Researcher: The target is the bacterial protein TdcF: MSIKRYGTPTKPGALPFSKAAGADGWLFVSGQVPRDADGEIVTGNITVQARVTLENLKKVLESAGYSLEDVVRVNVFLDDPRDFAGFNKVYAQFFTAEHAPARVCVQAMMMSDLRVEVDCVAYKKD

The starting binder is this nanobody: QVQLVESGGGLVQAGGSLRLSCAASGSIFRRFGMGWYRQAPGKQRDFLAVIKTRGRTYYADSVKGRFTISRDNAKNTAYLQMNSLKVEDTAVYYCAAGEGVSPSSAYWGQGTQVTVSS

Here is the predicted structure of the unmutated complex.
Amino acid sequence: MSIKRYGTPTKPGALPFSKAAGADGWLFVSGQVPRDADGEIVTGNITVQARVTLENLKKVLESAGYSLEDVVRVNVFLDDPRDFAGFNKVYAQFFTAEHAPARVCVQAMMMSDLRVEVDCVAYKKD
Amino acid sequence: QVQLVESGGGLVQAGGSLRLSCAASGSIFRRFGMGWYRQAPGKQRDFLAVIKTRGRTYYADSVKGRFTISRDNAKNTAYLQMNSLKVEDTAVYYCAAGEGVSPSSAYWGQGTQVTVSS
């Protein structure tokens, strides 16, 4: 019935979004970027950055009681479309063929020197 | 968290120049890309320029060649050098700091007015 929010902004001037929000078995996860546990951008090629980004996505899902198998939709944003093949190689390690969600992957300019951002929608019947 | 304060706006004659500054408070400025946007009365906020953390820049076609974005990480400040100003450049100019695709995931300043007179 009510909306549950995860990682909600708590201070004045904080960015106006939660890490995730959900209702009625649905979870909507905000875009994840390749930041490590210390909050630093991990430098490297698409292989390095996609792995960190997808691990961050997995962590947000798990914090809300979901898993990658619950994901029904993924949106992928690449700064350079030439990273598509390299991204897919890493992505396939997280989303297997039998559990593959619907997906779109598009080029989008990042504000930082990030190669990739990923968000998702998950569903889990209570 | 990051707070942004724009300065350097004002009244200028057409053909003139201004340099806008965006001072960021907070310890993580160098982790963000910096952008400039503007909004004229009754219009949507328009993208002007972005400078990424390592200095790569992108510009809107409408300002390419006239405006230059730069950053000084030691001073936690981004700049917009505006040359050959036109009356249609009159707007409130906003600084933004962010990481990913969405401008809605960026920190925003309060804006500084630029008025270009003929």

Numbering runs sequentially along each chain. How does the nanobody sit?

Modeller: All structures and effects here come from comparing computed predictions, not from measurement. The nanobody centres on the target loop from Ala108 to Asp113. CDR3 pairs backbone to backbone with that loop and reaches target Arg35, Leu15 and Phe17. CDR2 covers target Met109 and Met111 and makes polar contacts with Asp79 and Asp113.

Researcher: Binder Arg54 contacts target Asp113, Gly98 grazes the central loop, and Ser105 rests on target Phe17. Is Arg54Gly+Gly98Ala+Ser105Leu likely to be stickier?

Modeller: No, likely far less sticky. No reliable pose emerges, so contacts cannot identify which change matters.

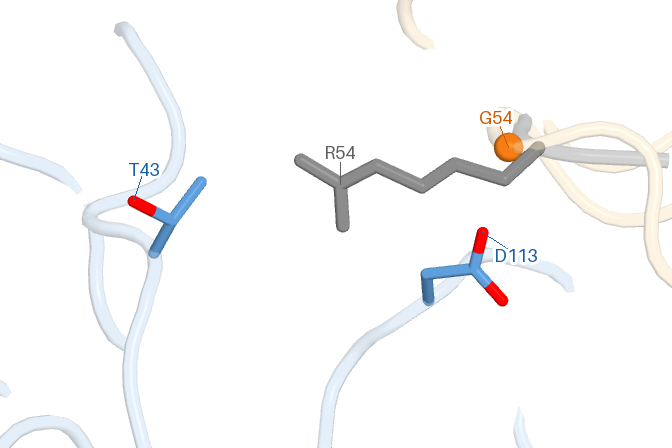
Arg54Gly near target Thr43 and Asp113, with the old side chain gray, the new one orange and target residues blue. Each close-up shows one of several predicted models, with close polar atoms joined by dashes; the text goes by what most predictions agree on, which may be fewer bonds.

Researcher: Binder Tyr107 lies against target Leu15. Does Tyr107Ser favour binding or disfavour it?

Modeller: It disfavours predicted binding, leaving the pose uncertain. Serine is probably too small and polar to cover that leucine.

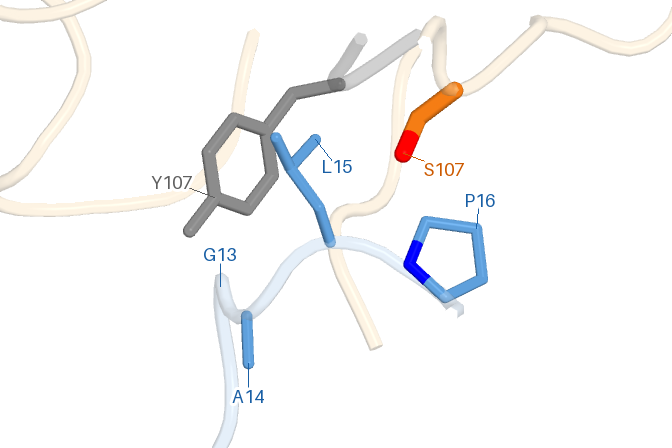
Tyr107Ser beside target Gly13 through Pro16.

Researcher: Binder Thr53 hydrogen-bonds to target Asp113. Is Thr53Gln likely to hurt the interaction?

Modeller: No, it should help, and it becomes the baseline. Glutamine still bonds to Asp113 and adds packing and a hydrogen bond with target Ser112, probably because its amide reaches farther than threonine's hydroxyl.

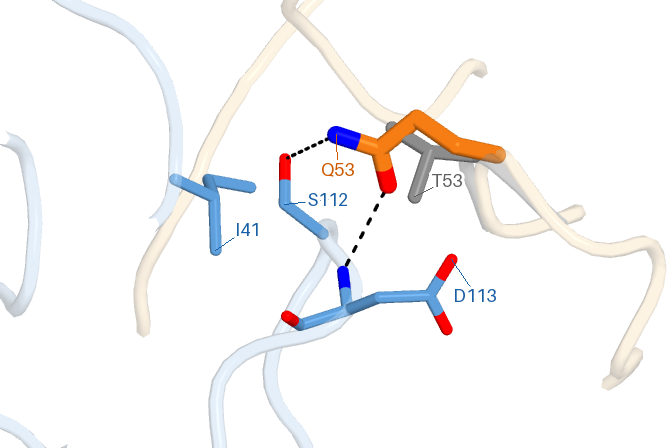
Thr53Gln with target Ile41, Ser112 and Asp113.

Researcher: Binder Gln53 and Gly98 bond to target Ser112, while Glu99 forms a salt bridge with target Arg35. Would Gln53Thr+Gly98Ile+Glu99Tyr stick better?

Modeller: No, likely much worse, with no dependable pose. Besides undoing the glutamine's gain, it may crowd the backbone pairing.

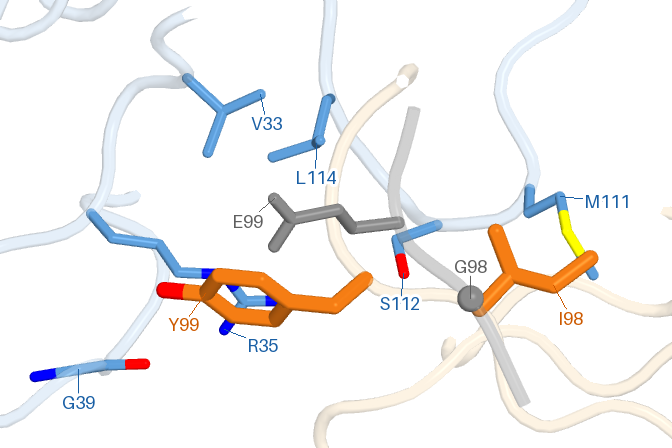
Glu99Tyr and Gly98Ile laid onto the earlier pose, near target Arg35, Met111 and Ser112.

Researcher: The backbones of binder Gly33 and Gly98 bond to target Ser112, and Ser104 skims target Pro16 and Phe17. Does Gly33Gln+Gly98Lys+Ser104Gln favour binding?

Modeller: The prediction strongly disfavours it. The placement is unresolved, but long side chains may not fit where the glycines approach so closely.

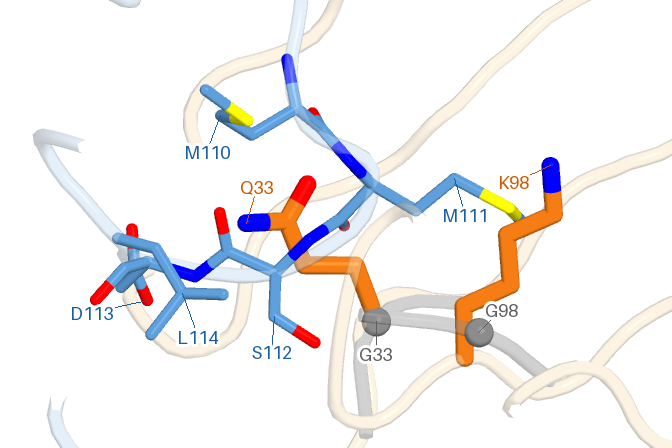
Gly33Gln and Gly98Lys laid onto the earlier pose, beside target Met110 through Leu114.

Researcher: Would Gln53Tyr+Ser105Pro+Ala106Leu hurt? Binder Gln53 holds target Ser112 and Asp113, Ser105 meets target Phe17, and Ala106 makes only glancing contact.

Modeller: Yes, it likely hurts badly, and no clear pose remains. Losing the amide or constraining CDR3 with this proline could contribute.

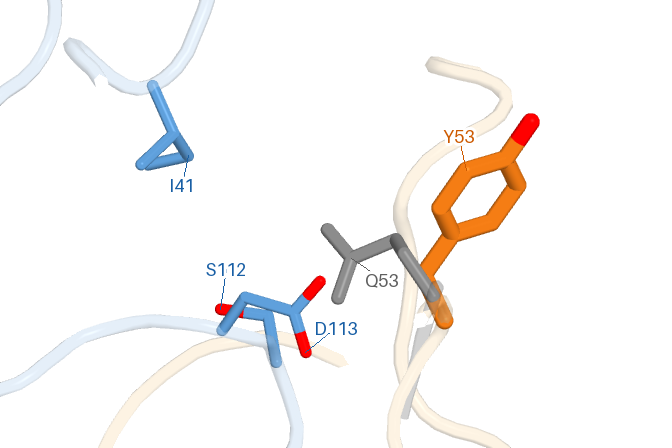
Gln53Tyr with target Ile41, Ser112 and Asp113.

Researcher: Binder Ala97 grazes target Met111, Glu99 pairs with target Arg35, and Tyr107 covers target Leu15. Is Ala97Tyr+Glu99Ala+Tyr107Val stickier?

Modeller: No, likely far less sticky, without a trustworthy pose. Alanine cannot form the salt bridge, though the other changes may matter too.

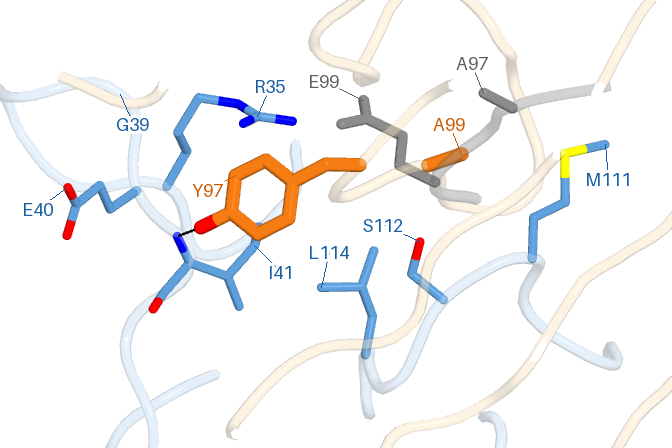
Glu99Ala and Ala97Tyr near target Arg35, Met111 and Ser112.

Researcher: Does Lys52Arg+Val101Pro+Tyr107Leu favour binding? Binder Lys52 bridges to target Asp79, Val101 touches target Phe77, Ala108, Met110 and Glu117, and Tyr107 covers target Leu15.

Modeller: It favours predicted binding and becomes the baseline. Arg52 keeps the bridge and adds packing against target Met110. Pro101 retains only the Ala108 contact here, and Leu107 still covers Leu15, now joined by binder Phe32 and Glu99. Arginine's broader tip or proline's stiffness may help, but neither is isolated.

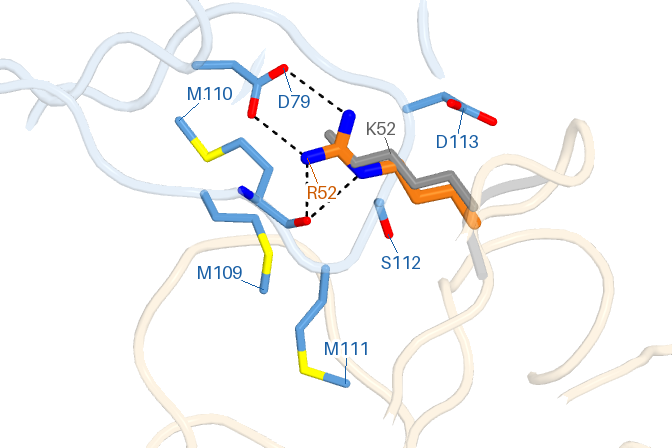
Lys52Arg with target Asp79 and Met109 through Asp113.

Researcher: Binder Arg31 bonds to target Arg35 and Gly39, Val50 touches target Met109 and Met111, and Glu99 bridges to Arg35. Would Arg31Trp+Val50Asp+Glu99Thr hurt?

Modeller: Yes, likely severely. No pose is convincing, but placing a charge against methionines while removing a salt bridge is plausibly costly.

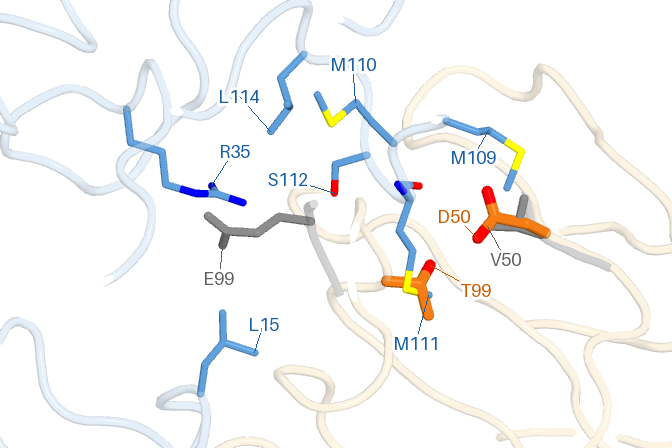
Glu99Thr and Val50Asp laid onto the earlier pose, near target Arg35, Met109 and Met111.

Researcher: Binder Arg30 pairs with target Glu40, Tyr58 rests on target Met109, and Glu99 pairs with target Arg35. Is Arg30Lys+Tyr58Lys+Glu99Tyr likely to be stickier?

Modeller: No, likely less sticky. Both lysines preserve those contacts, and Lys58 adds a bridge to target Asp79. Tyr99 packs widely, reaching target Ile41 and Leu114, but the Arg35 bridge disappears, as do binder Arg31's hydrogen bonds. The added contacts apparently fail to repay those losses.

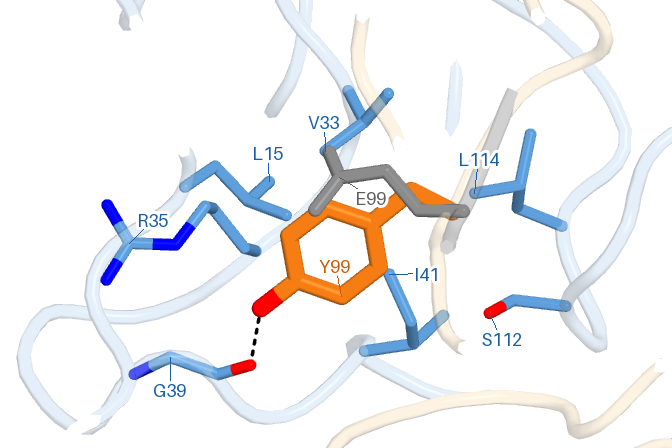
Glu99Tyr among target Leu15, Val33, Arg35, Ile41 and Leu114.

Researcher: Binder Gln53 and Gly98 both engage target Ser112, and Tyr58 meets target Met109. Does Gln53Thr+Tyr58Lys+Gly98Ile favour binding or disfavour it?

Modeller: It heavily disfavours modelled binding and yields no settled pose. Every variant replacing Gly98 has fared badly, suggesting little room there, although other changes always came along.

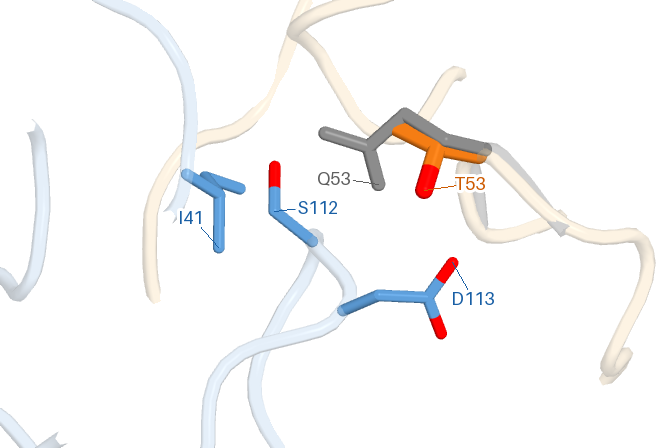
Gln53Thr laid onto the earlier pose, with target Ile41, Ser112 and Asp113.

Researcher: Is Phe32Gly+Arg52His+Ala96Val likely to hurt? Binder Phe32 touches target Leu15, Arg52 bridges to target Asp79, and Ala96 brushes target Met111.

Modeller: Yes, likely a great deal, and the pose is unreliable. Glycine offers no ring for packing, while the shorter, mostly neutral histidine probably cannot sustain the bridge.

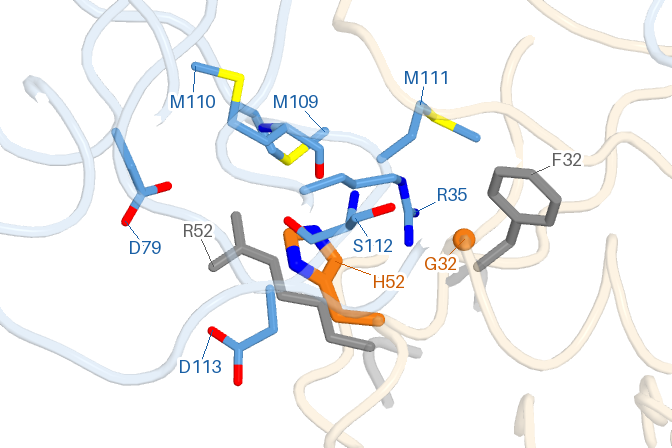
Arg52His and Phe32Gly near target Arg35, Asp79 and Met109 through Asp113.

Researcher: Binder Val50 sits against target Met109 and Met111. Would Val50Ile make it stickier?

Modeller: No, binding is likely about unchanged, so the baseline stays. Isoleucine touches the same methionines, which seem to accept either branched hydrophobic side chain.

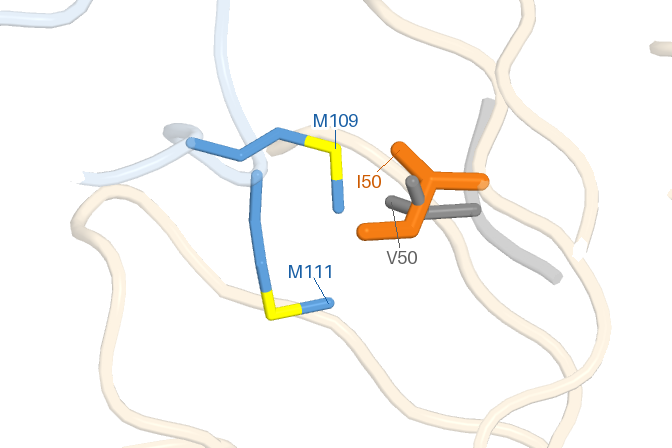
Val50Ile with target Met109 and Met111.

Researcher: Binder Arg52 lies against target Met110, Gln53 bonds to target Ser112, and Pro101 touches target Ala108. Does Arg52Lys+Gln53Thr+Pro101Ile favour binding?

Modeller: It is predicted to disfavour it sharply. Ile101 adds contacts with target Phe77, Met110 and Glu117, but Lys52 loses the Met110 packing, and binder Thr53 and Gly33 lack the bonds to Ser112. A looser hold on the central loop may outweigh the additions.

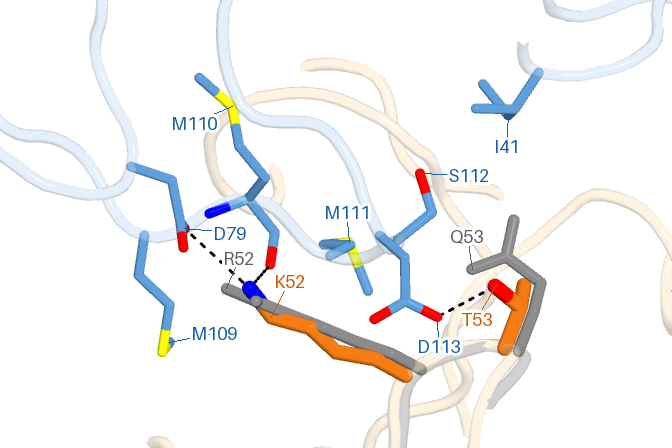
Arg52Lys and Gln53Thr near target Asp79, Met110, Ser112 and Asp113.

Researcher: Would Val50Ile+Arg54Lys+Ser105Gly hurt? Binder Val50 contacts target Met109 and Met111, Arg54 now bridges to target Asp113, and Ser105 touches target Phe17.

Modeller: No, it should actually help, and this becomes the baseline. Ile50 keeps both methionines, Lys54 contacts Asp113 without the salt bridge, and Gly105 only skims Phe17. Binder Ser102 gains a backbone bond with target Met109, perhaps because glycine lets CDR3 settle differently. Val50Ile was neutral alone, so the other changes probably contribute.

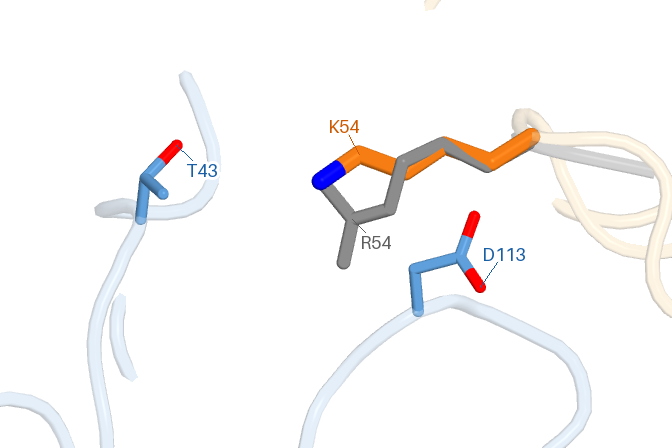
Arg54Lys with target Thr43 and Asp113.

Researcher: Binder Pro103 hardly reaches target Met111. Is Pro103Ile likely to be stickier?

Modeller: No, likely less sticky. Isoleucine finds no lasting contact, and binder Ser102 loses its backbone bond. Proline probably helps by shaping the loop for its neighbour.

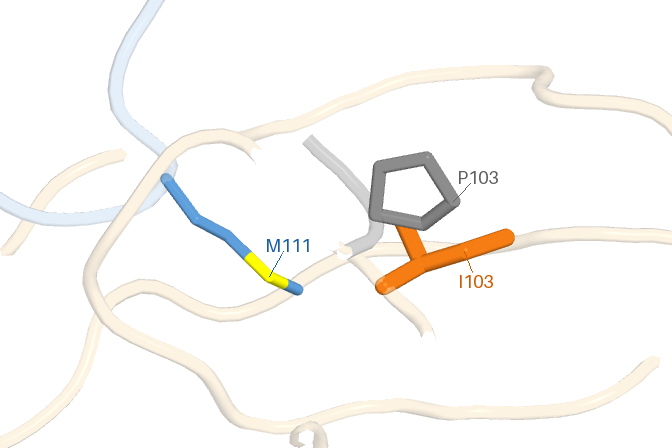
Pro103Ile beside target Met111.

Researcher: Binder Gly100 pairs its backbone with target Met111. Does Gly100Thr favour binding or disfavour it?

Modeller: It strongly disfavours predicted binding. That pairing disappears, along with binder Ser102's bond and Pro101's packing on target Phe77 and Ala108. A branched side chain probably cannot fit this close backbone arrangement.

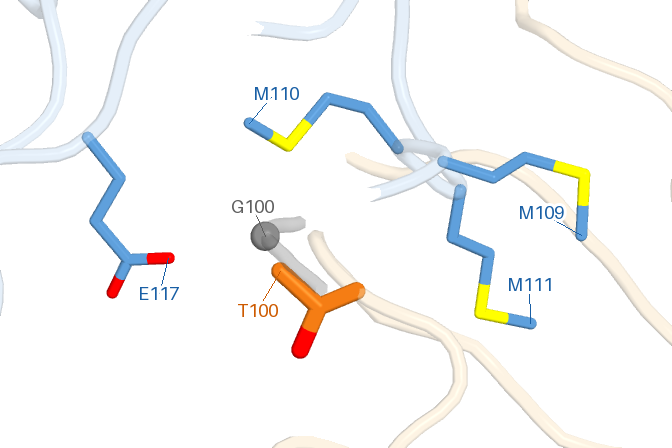
Gly100Thr with target Met109, Met110, Met111 and Glu117.

Researcher: Binder Arg31 bonds to target Gly39 and sits near the like-charged target Arg35. Binder Phe32 covers target Leu15, and Tyr58 meets target Met109. Would Arg31Gln+Phe32Arg+Tyr58Trp hurt?

Modeller: Yes, likely by a lot. Gln31 bonds to target Arg35 and Glu40, and Trp58 keeps Met109, but Arg32 trades Leu15 packing for a positive charge near Arg35. That may be costly, as may the contacts lost by binder Ile28, Phe47 and Gln53.

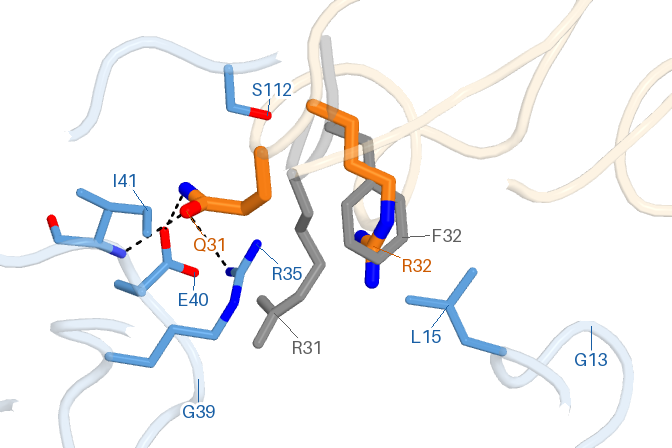
Arg31Gln and Phe32Arg near target Leu15, Arg35, Gly39 and Glu40.

Researcher: Which design comes out best overall?

Modeller: The one carrying Val50Ile+Lys52Arg+Thr53Gln+Arg54Lys+Val101Pro+Ser105Gly+Tyr107Leu. It is predicted to bind far better than the start, with moderate confidence in its interface.

Its sequence is: QVQLVESGGGLVQAGGSLRLSCAASGSIFRRFGMGWYRQAPGKQRDFLAIIRQKGRTYYADSVKGRFTISRDNAKNTAYLQMNSLKVEDTAVYYCAAGEGPSPSGALWGQGTQVTVSS

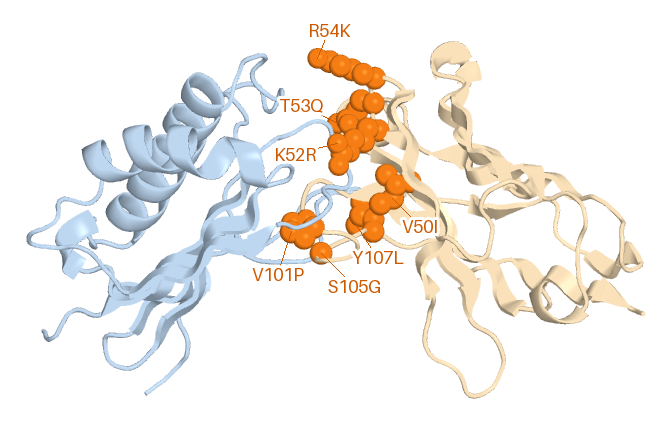
The whole final complex, with the target pale blue, the binder pale orange and side chains that differ from the start as orange spheres.

Researcher: What does this target want from a binder?

Modeller: The predictions favour close backbone pairing between binder residues 98 to 102 and target Met109 to Ser112, supported by glycine at 100, proline at 103 and probably glycines at 33 and 98. In CDR2, they favour glutamine at 53 for target Ser112 and Asp113, a long positive side chain at 52 for target Asp79, and valine or isoleucine at 50 for the target's methionines.

Around that core, they favour glutamate at binder position 99 facing target Arg35, and sizeable hydrophobic side chains at 32 and 107 covering target Leu15. Binder Lys54, Pro101 and Gly105 belong to favoured combinations, but their individual worth is unknown.

The predictions argue against bulk at the closely approaching glycines and a small polar residue at 107. Less directly, they argue against charges on hydrophobic patches, and against trading the Arg35 salt bridge or Ser112 bonds for extra packing.